# Fitting a nanobody to 3-isopropylmalate dehydratase

A proline, set in a loop of the target, lay at the heart of this site, with tryptophan, leucine and phenylalanine side chains from a nanobody gathered around it. The target was 3-isopropylmalate dehydratase from Lutibacter, possibly just one domain of it. Every structure and every verdict on binding here came from computation, with nothing measured.

The target sequence: MVKFNKILSTAVPLPIENITTNQIIPAQFLKTSTREGLEKKLFKDWRYHNDGSVNDDFILNKDAYFGKILITGNNFGCGKNHKNAIWAIHDYGFRVVISSSFNNNFKYNSLNNNILPAQISKGFLQTLLKITTSDPKSLILVDFEEQIVTLKDTNQSEKFEIN

The starting nanobody: QVQLVESGGGLVQPRGSLRLSCAASGFTFSNFWMSWYRQAPGKEREMVSTISTDGSITNYSDSVKGRFTISRDNAKNTVYLHMNSLKPEDTAVYYCNALFVPRWPWGQGTQVTVSS

Predicted complex (target, then binder):
Amino acid sequence: MVKFNKILSTAVPLPIENITTNQIIPAQFLKTSTREGLEKKLFKDWRYHNDGSVNDDFILNKDAYFGKILITGNNFGCGKNHKNAIWAIHDYGFRVVISSSFNNNFKYNSLNNNILPAQISKGFLQTLLKITTSDPKSLILVDFEEQIVTLKDTNQSEKFEIN
Amino acid sequence: QVQLVESGGGLVQPRGSLRLSCAASGFTFSNFWMSWYRQAPGKEREMVSTISTDGSITNYSDSVKGRFTISRDNAKNTVYLHMNSLKPEDTAVYYCNALFVPRWPWGQGTQVTVSS
Repeated sequence: MVKFNKILSTAVPLPIENITTNQIIPAQFLKTSTREGLEKKLFKDWRYHNDGSVNDDFILNKDAYFGKILITGNNFGCGKNHKNAIWAIHDYGFRVVISSSFNNNFKYNSLNNNILPAQISKGFLQTLLKITTSDPKSLILVDFEEQIVTLKDTNQSEKFEIN
Repeated sequence: QVQLVESGGGLVQPRGSLRLSCAASGFTFSNFWMSWYRQAPGKEREMVSTISTDGSITNYSDSVKGRFTISRDNAKNTVYLHMNSLKPEDTAVYYCNALFVPRWPWGQGTQVTVSS
């Protein structure tokens, strides 16, 4: 099994605080035992209109925003039933979620399911959200071993917490 | 249900000023970065300005930087756009919405017309 020690990637900024597991995937999928297809449900109620058509205003549907890193507001993954939400995040293609805080159970389940929950200061988070929003090609280096997030354009960096 | 109600538009002379307001309801307003967008006839809607949840971070498109100021009042669930030094190119319907967020109904917008 290949182990990621560093990730250098662009990032998708999702500047919303207190994103719940019900927003990460619809509630009916939170308790299913089936992992196959959950990536198609990631943020489904935001990615699609009620008639099933694509919501072009939502960031995951914008081609300019891509990569292995999801940057969010504080308290990402609040609510219950974290495992299926984390599977959706991983199988969609994300490997790191950056926030200023995480629900403790979300953090634990993320680490056990190959998603790095990188917790940084509110100030640095706001800087990352601003820069990645305005320049989607900005590269972010996440060093798991040293526990450092670096914005490559400016070399600004900060240690992150896992615990 | 989510509602976004824009107001404060009007007809102004070049170099004039306007203050737009957007009243939001039906969601936890303070959780979201908010943006102003505009749509001129025959063009796609474009982002004009963005403000973070507590107001500490703002962004502006190059076309309005230095002339427009975004602000918010979380106690009133309202975002504002103070527009100075208006140009005919600023003529558009102005809308507010959350930045990159779930599909909400767009409001009716508020028309800004700058005479040439």

Numbering ran sequentially along each chain, without an antibody scheme. The binder's CDR1 lay along the target loop from Pro15 to Asn18, CDR2 faced the helix bearing Lys122, Gln126 and Lys130, and CDR3 reached from Pro15 toward Trp46. In each round, a script made substitutions in the best design so far, the baseline.

## 1. F32Y+N59D+R103P

F32Y+N59D+R103P appeared highly beneficial to predicted binding and became the baseline. In CDR3, Arg103 had rested only against the target's His49, whereas proline also reached Asp45, Trp46 and Asn55, perhaps helped by a stiffer loop. The binder's Tyr32 stayed on target Ile16, its Asp59 placed a negative charge beside target Lys130, and its Ser56 gained a hydrogen bond to target Gln126. No substitution could be credited alone.

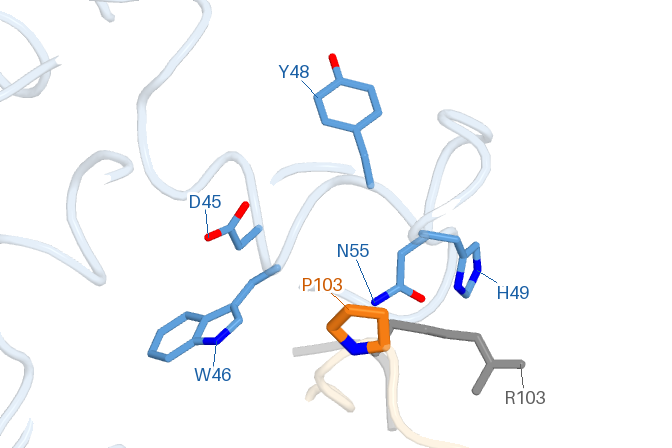
R103P near target Asp45, Trp46, His49 and Asn55, with the old side chain gray, the new one orange and target residues blue. Each close-up shows one of several predicted models, with close polar atoms joined by dashes; the text follows the consensus of the predictions, so the two can differ.

## 2. F100Y+V101R+P103Q

Through F100Y+V101R+P103Q the binder's CDR3 was modified, and its predicted affinity fell sharply. No reliable pose emerged. Phe100 had sat in a largely hydrophobic pocket formed by the target's Pro13, Pro15, Ile59, Lys62, Tyr65 and Thr133, while Val101 made backbone hydrogen bonds to target Asn55 and Asp57. An added hydroxyl, a long charged side chain or the loss of proline could each have upset that fit.

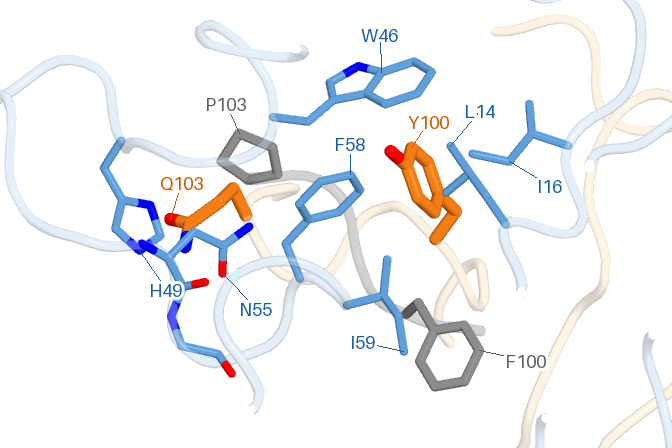
F100Y and P103Q laid onto the earlier pose, near target Trp46, His49, Phe58 and Ile59.

## 3. S56T+F100I

The model suggested that S56T+F100I left affinity about where it was, so the baseline stood. In CDR2, threonine preserved serine's hydrogen bond to target Gln126. The binder's Ile100 kept target Pro15 and Ile59, and traded the rest of the pocket for Leu14 and Phe58. Apparently a nonaromatic hydrophobic group could serve here, at least alongside Thr56.

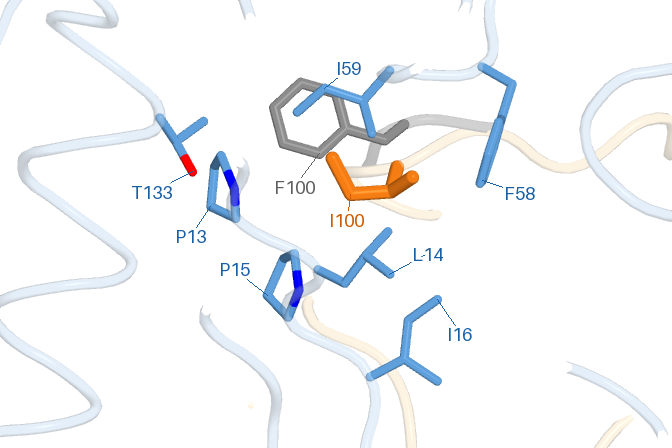
F100I among target Leu14, Pro15, Phe58 and Ile59.

## 4. D54G

Following D54G, the complex showed severely impaired binding in the prediction. Aspartate in CDR2 had formed a salt bridge with target Lys122, and glycine held no lasting contact. The bond from binder Ser56 to target Gln126 vanished too, suggesting that the charge pair, or a backbone less flexible than glycine's, had steadied the loop.

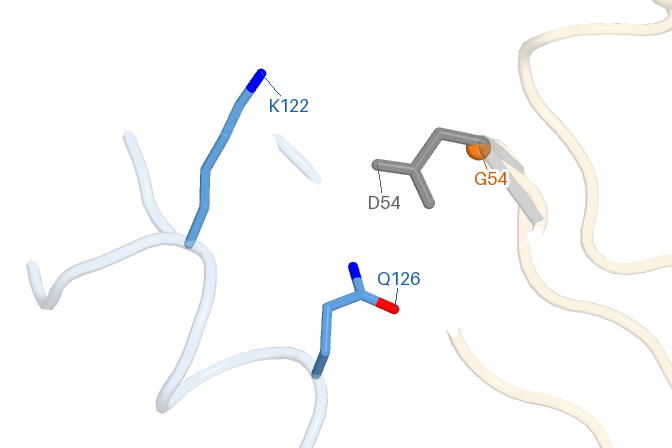
D54G beside target Lys122 and Gln126.

## 5. N31H+T53Y+F100S

Binding was examined for N31H+T53Y+F100S, and the computed result was a heavy loss against the baseline, with no dependable pose. The binder's Asn31 had hydrogen-bonded to target Glu17 and Asn18, and its Thr53 had leaned on Glu17. Larger rings may have crowded that loop, while serine at 100 would have left the hydrophobic pocket mostly empty.

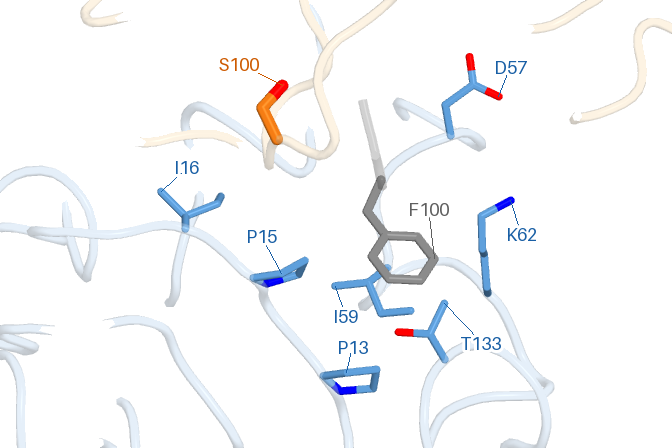
F100S laid onto the earlier pose, near target Pro13, Pro15, Ile59 and Thr133.

## 6. Y32W+V101L

The Y32W+V101L variant probably bound far less strongly, and it could not be placed with confidence. The binder's Tyr32 had lain against target Ile16, and its Val101 against target Asp57. Both replacements were bulkier, so crowding was plausible at either spot.

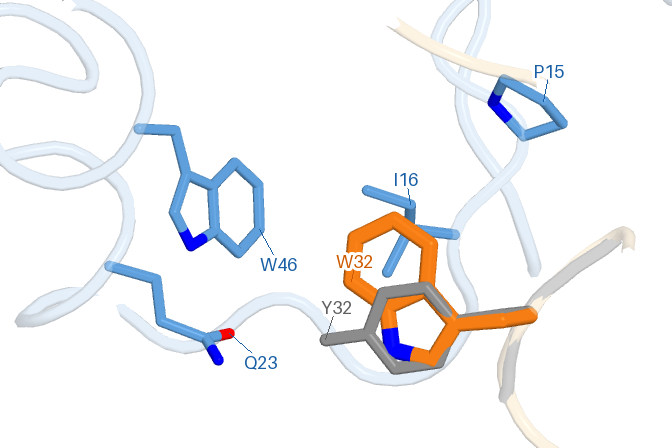
Y32W laid onto the earlier pose, near target Pro15, Ile16, Gln23 and Trp46.

## 7. N31S

N31S appeared strongly detrimental to predicted binding. This lone CDR1 substitution was enough to leave the pose uncertain. Asparagine had hydrogen-bonded to the backbone of target Glu17 and to Asn18. Serine is polar too, but it is shorter and lacks the amide, so it probably could not span the same network.

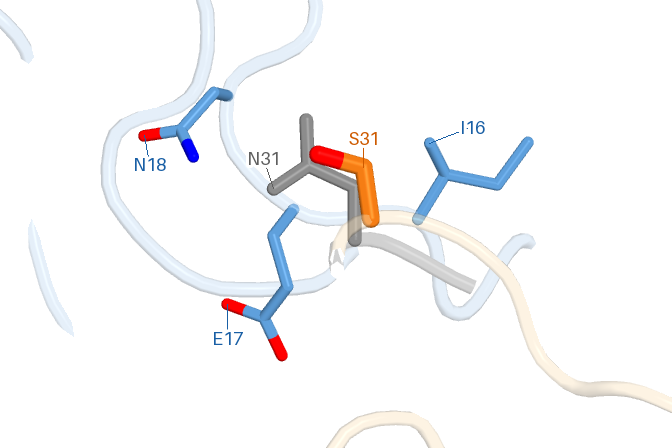
N31S beside target Ile16, Glu17 and Asn18.

## 8. D59W+F100Y+P103L

With D59W+F100Y+P103L, the binder's computed affinity dropped steeply, and no convincing arrangement remained. Tryptophan removed the negative charge next to target Lys130, tyrosine put a hydroxyl on the ring that had filled the pocket, and leucine replaced the proline against target Trp46. Tyr100 had now featured in two losses, but never by itself.

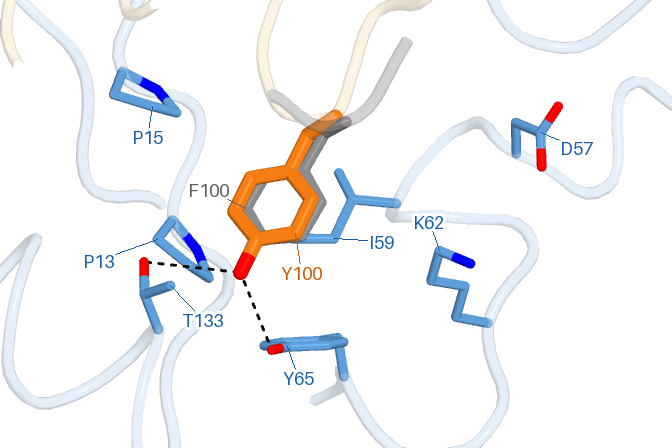
F100Y near target Pro13, Pro15, Ile59, Lys62 and Tyr65.

## 9. W33F

According to the model, W33F left affinity much lower than before. Tryptophan in CDR1 had stretched from target Pro15 to Leu129 and Lys130. Phenylalanine retained Pro15, with a backbone hydrogen bond, and touched Gln126, but let go of Leu129 and Lys130. The binder's Ser56 and Thr58 also lost their hydrogen bonds to that helix. The larger ring seemed necessary to bridge loop and helix.

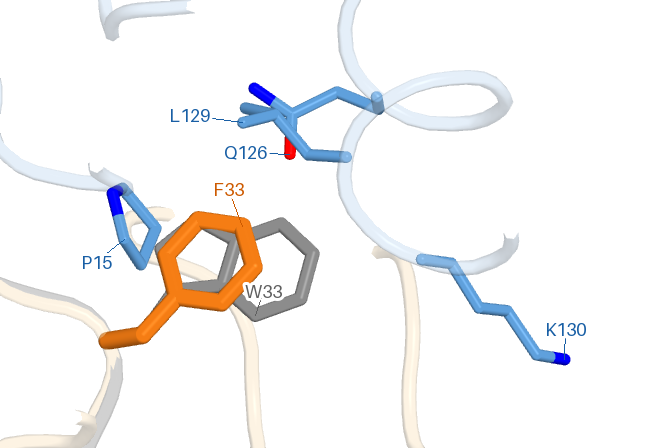
W33F among target Pro15, Gln126, Leu129 and Lys130.

## 10. V101T

After V101T, the complex showed improved predicted binding, and this became the baseline. The CDR3 residue kept its backbone hydrogen bonds to target Asn55 and Asp57 but stopped packing against Asp57. Threonine has nearly valine's shape, and its hydroxyl may have suited these polar surroundings better, although no new contact explained the gain.

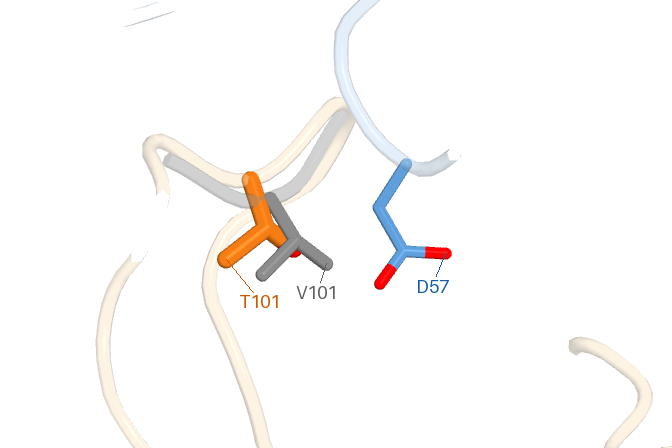
V101T beside target Asp57.

## 11. N31H+Y32H+T53P

For N31H+Y32H+T53P, the computed result was a large loss relative to the baseline, without a trustworthy pose. Histidines replaced the amide that had bonded to target Glu17 and Asn18 and the ring that had covered Ile16. Proline could not donate the hydrogen bond that binder Thr53 now made to Glu17. All these substitutions faced one target loop, and their effects could not be separated.

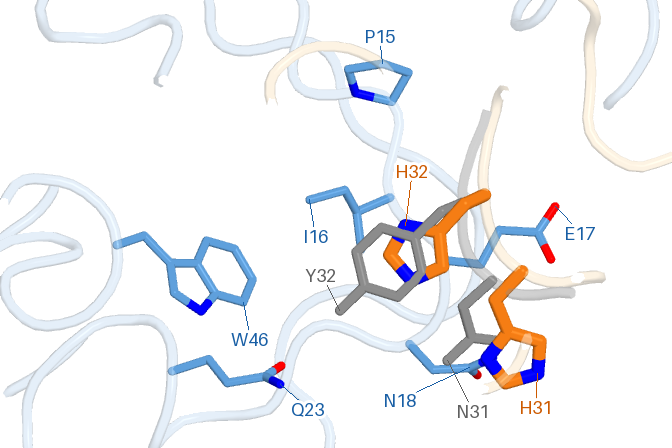
N31H and Y32H near target Pro15, Ile16, Glu17 and Asn18.

## 12. Y32S+D59L

The Y32S+D59L variant was expected to bind much less strongly, and its placement was unresolved. Serine offered little surface to cover target Ile16, and leucine offered no charge to complement target Lys130. Either might have been responsible.

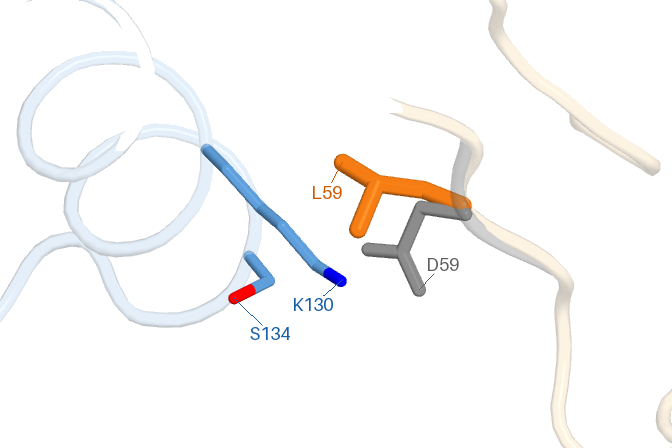
D59L laid onto the earlier pose, near target Lys130 and Ser134.

## 13. P103W

P103W appeared very damaging to predicted binding. Proline had nestled against the target's Asp45, Trp46, Tyr48, His49 and Asn55, yet the much larger tryptophan found no consistent partner. Binder Thr101 lost its backbone bonds, and binder Asp59 left target Lys130. Such distant losses suggested that the whole binder had shifted, perhaps because this corner needed a compact residue.

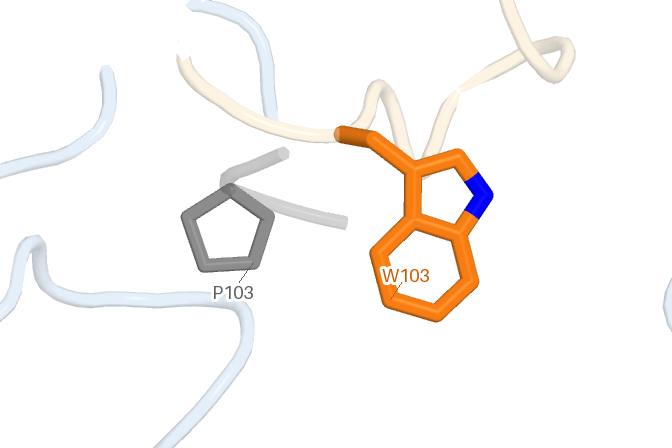
P103W with the old binder laid onto the new pose, and no target residue close enough to draw.

## 14. D59Y+T101K+P103V

D59Y+T101K+P103V sent the modelled affinity far down and yielded no credible pose. Tyrosine removed the charge beside target Lys130, and valine gave up proline's backbone constraint near target Trp46. Lysine might have paired with target Asp57, but any such benefit did not rescue the combination.

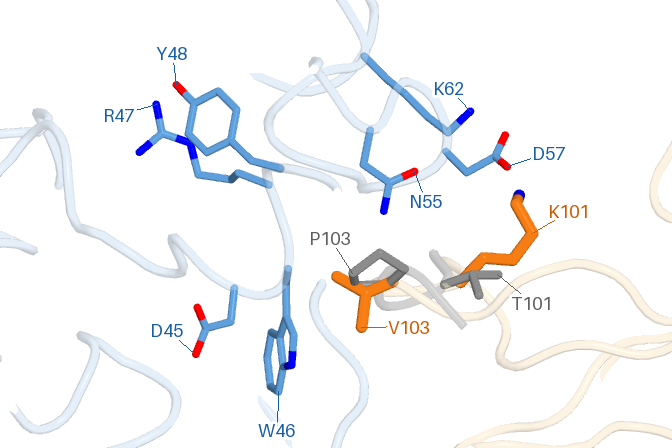
P103V and T101K near target Asp45, Trp46, Asn55 and Asp57.

## 15. I57T+W104F

The model indicated that I57T+W104F left affinity higher than before, and both were carried forward. In CDR2, threonine kept isoleucine's packing on target Gln126 and Lys130 and added a hydrogen bond to Gln126. Binder Trp33 also reached Gln126, while binder Pro103 slipped off target Asn55. Neither residue at 104 in CDR3 held a steady contact. The new bond was an appealing explanation, but an indirect effect of Phe104 remained possible.

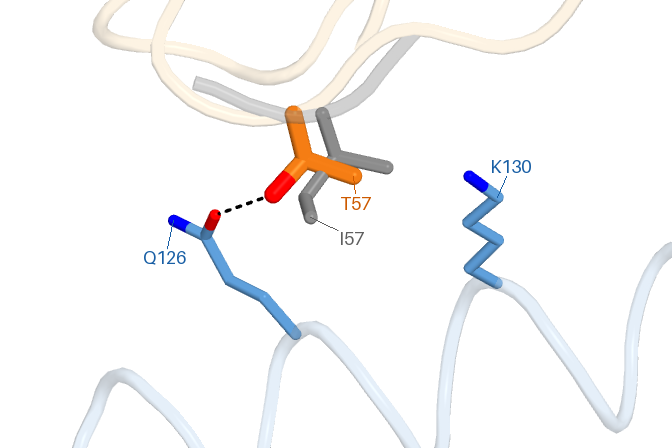
I57T beside target Gln126 and Lys130.

## 16. T58S

Following T58S, the complex showed essentially unchanged predicted binding, and the baseline kept threonine. This CDR2 position hydrogen-bonded to target Lys130 through its backbone both before and after, which probably explained why a methyl group mattered so little.

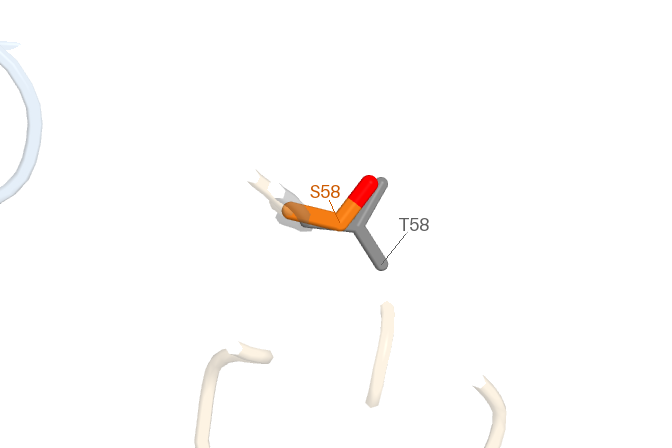
T58S, with no target residue close enough to draw.

## 17. S56E

When binding was computed for S56E, the result was a gain over the baseline, and it was kept. Serine had hydrogen-bonded to target Gln126, which glutamate only grazed. However, binder Asp54 now bonded to Gln126 and packed against target Lys122. The benefit may have come from that adjustment, or from more negative charge near a lysine-bearing helix.

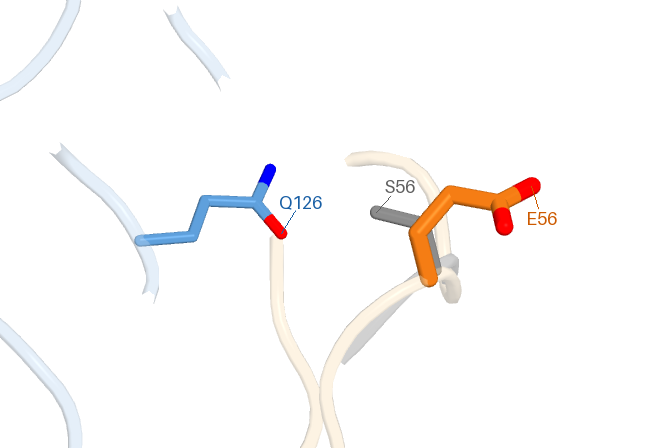
S56E beside target Gln126.

## What the target wanted

The best design carried F32Y+S56E+I57T+N59D+V101T+R103P+W104F. It had a confidently modelled interface and was predicted to bind far better than the start.

Its sequence: QVQLVESGGGLVQPRGSLRLSCAASGFTFSNYWMSWYRQAPGKEREMVSTISTDGETTDYSDSVKGRFTISRDNAKNTVYLHMNSLKPEDTAVYYCNALFTPPFPWGQGTQVTVSS

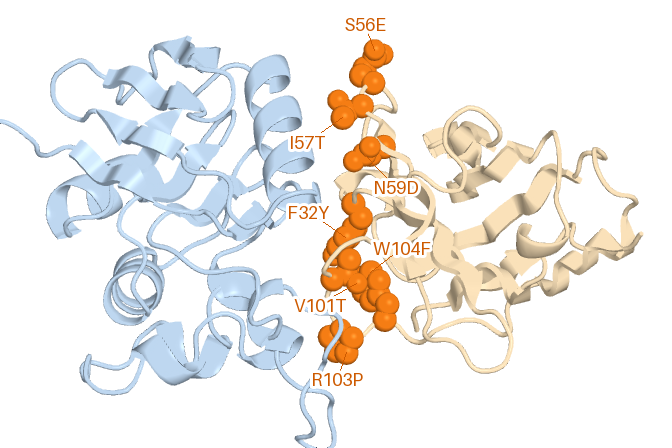
The final complex, with the target pale blue, the binder pale orange and side chains that differ from the start as orange spheres.

In CDR1, the predictions favored Asn31 for its hydrogen bonds to target Glu17 and Asn18, and Trp33 for spanning target Pro15 and the helix. Tyr32 covered target Ile16, although that position was never changed alone.

In CDR2, they favored polar and acidic side chains. Asp54 paired with target Lys122, and Ser52, Asp54 and Thr57 hydrogen-bonded to target Gln126, with Glu56 nearby. Thr53 bonded to target Glu17, and Asp59 lay against target Lys130.

In CDR3, they favored a hydrophobic residue at 100 for the pocket by target Pro15, a small polar threonine at 101, and compact prolines at 102 and 103 against target Trp46. Framework Trp106, never varied, held target Asp57.

The clearest things to avoid were shortening Asn31, shrinking Trp33, stripping Asp54 to glycine and putting tryptophan at 103. Bulkier residues at 101 and hydrophobic ones at 59 also accompanied predicted losses, though only in combination with other substitutions.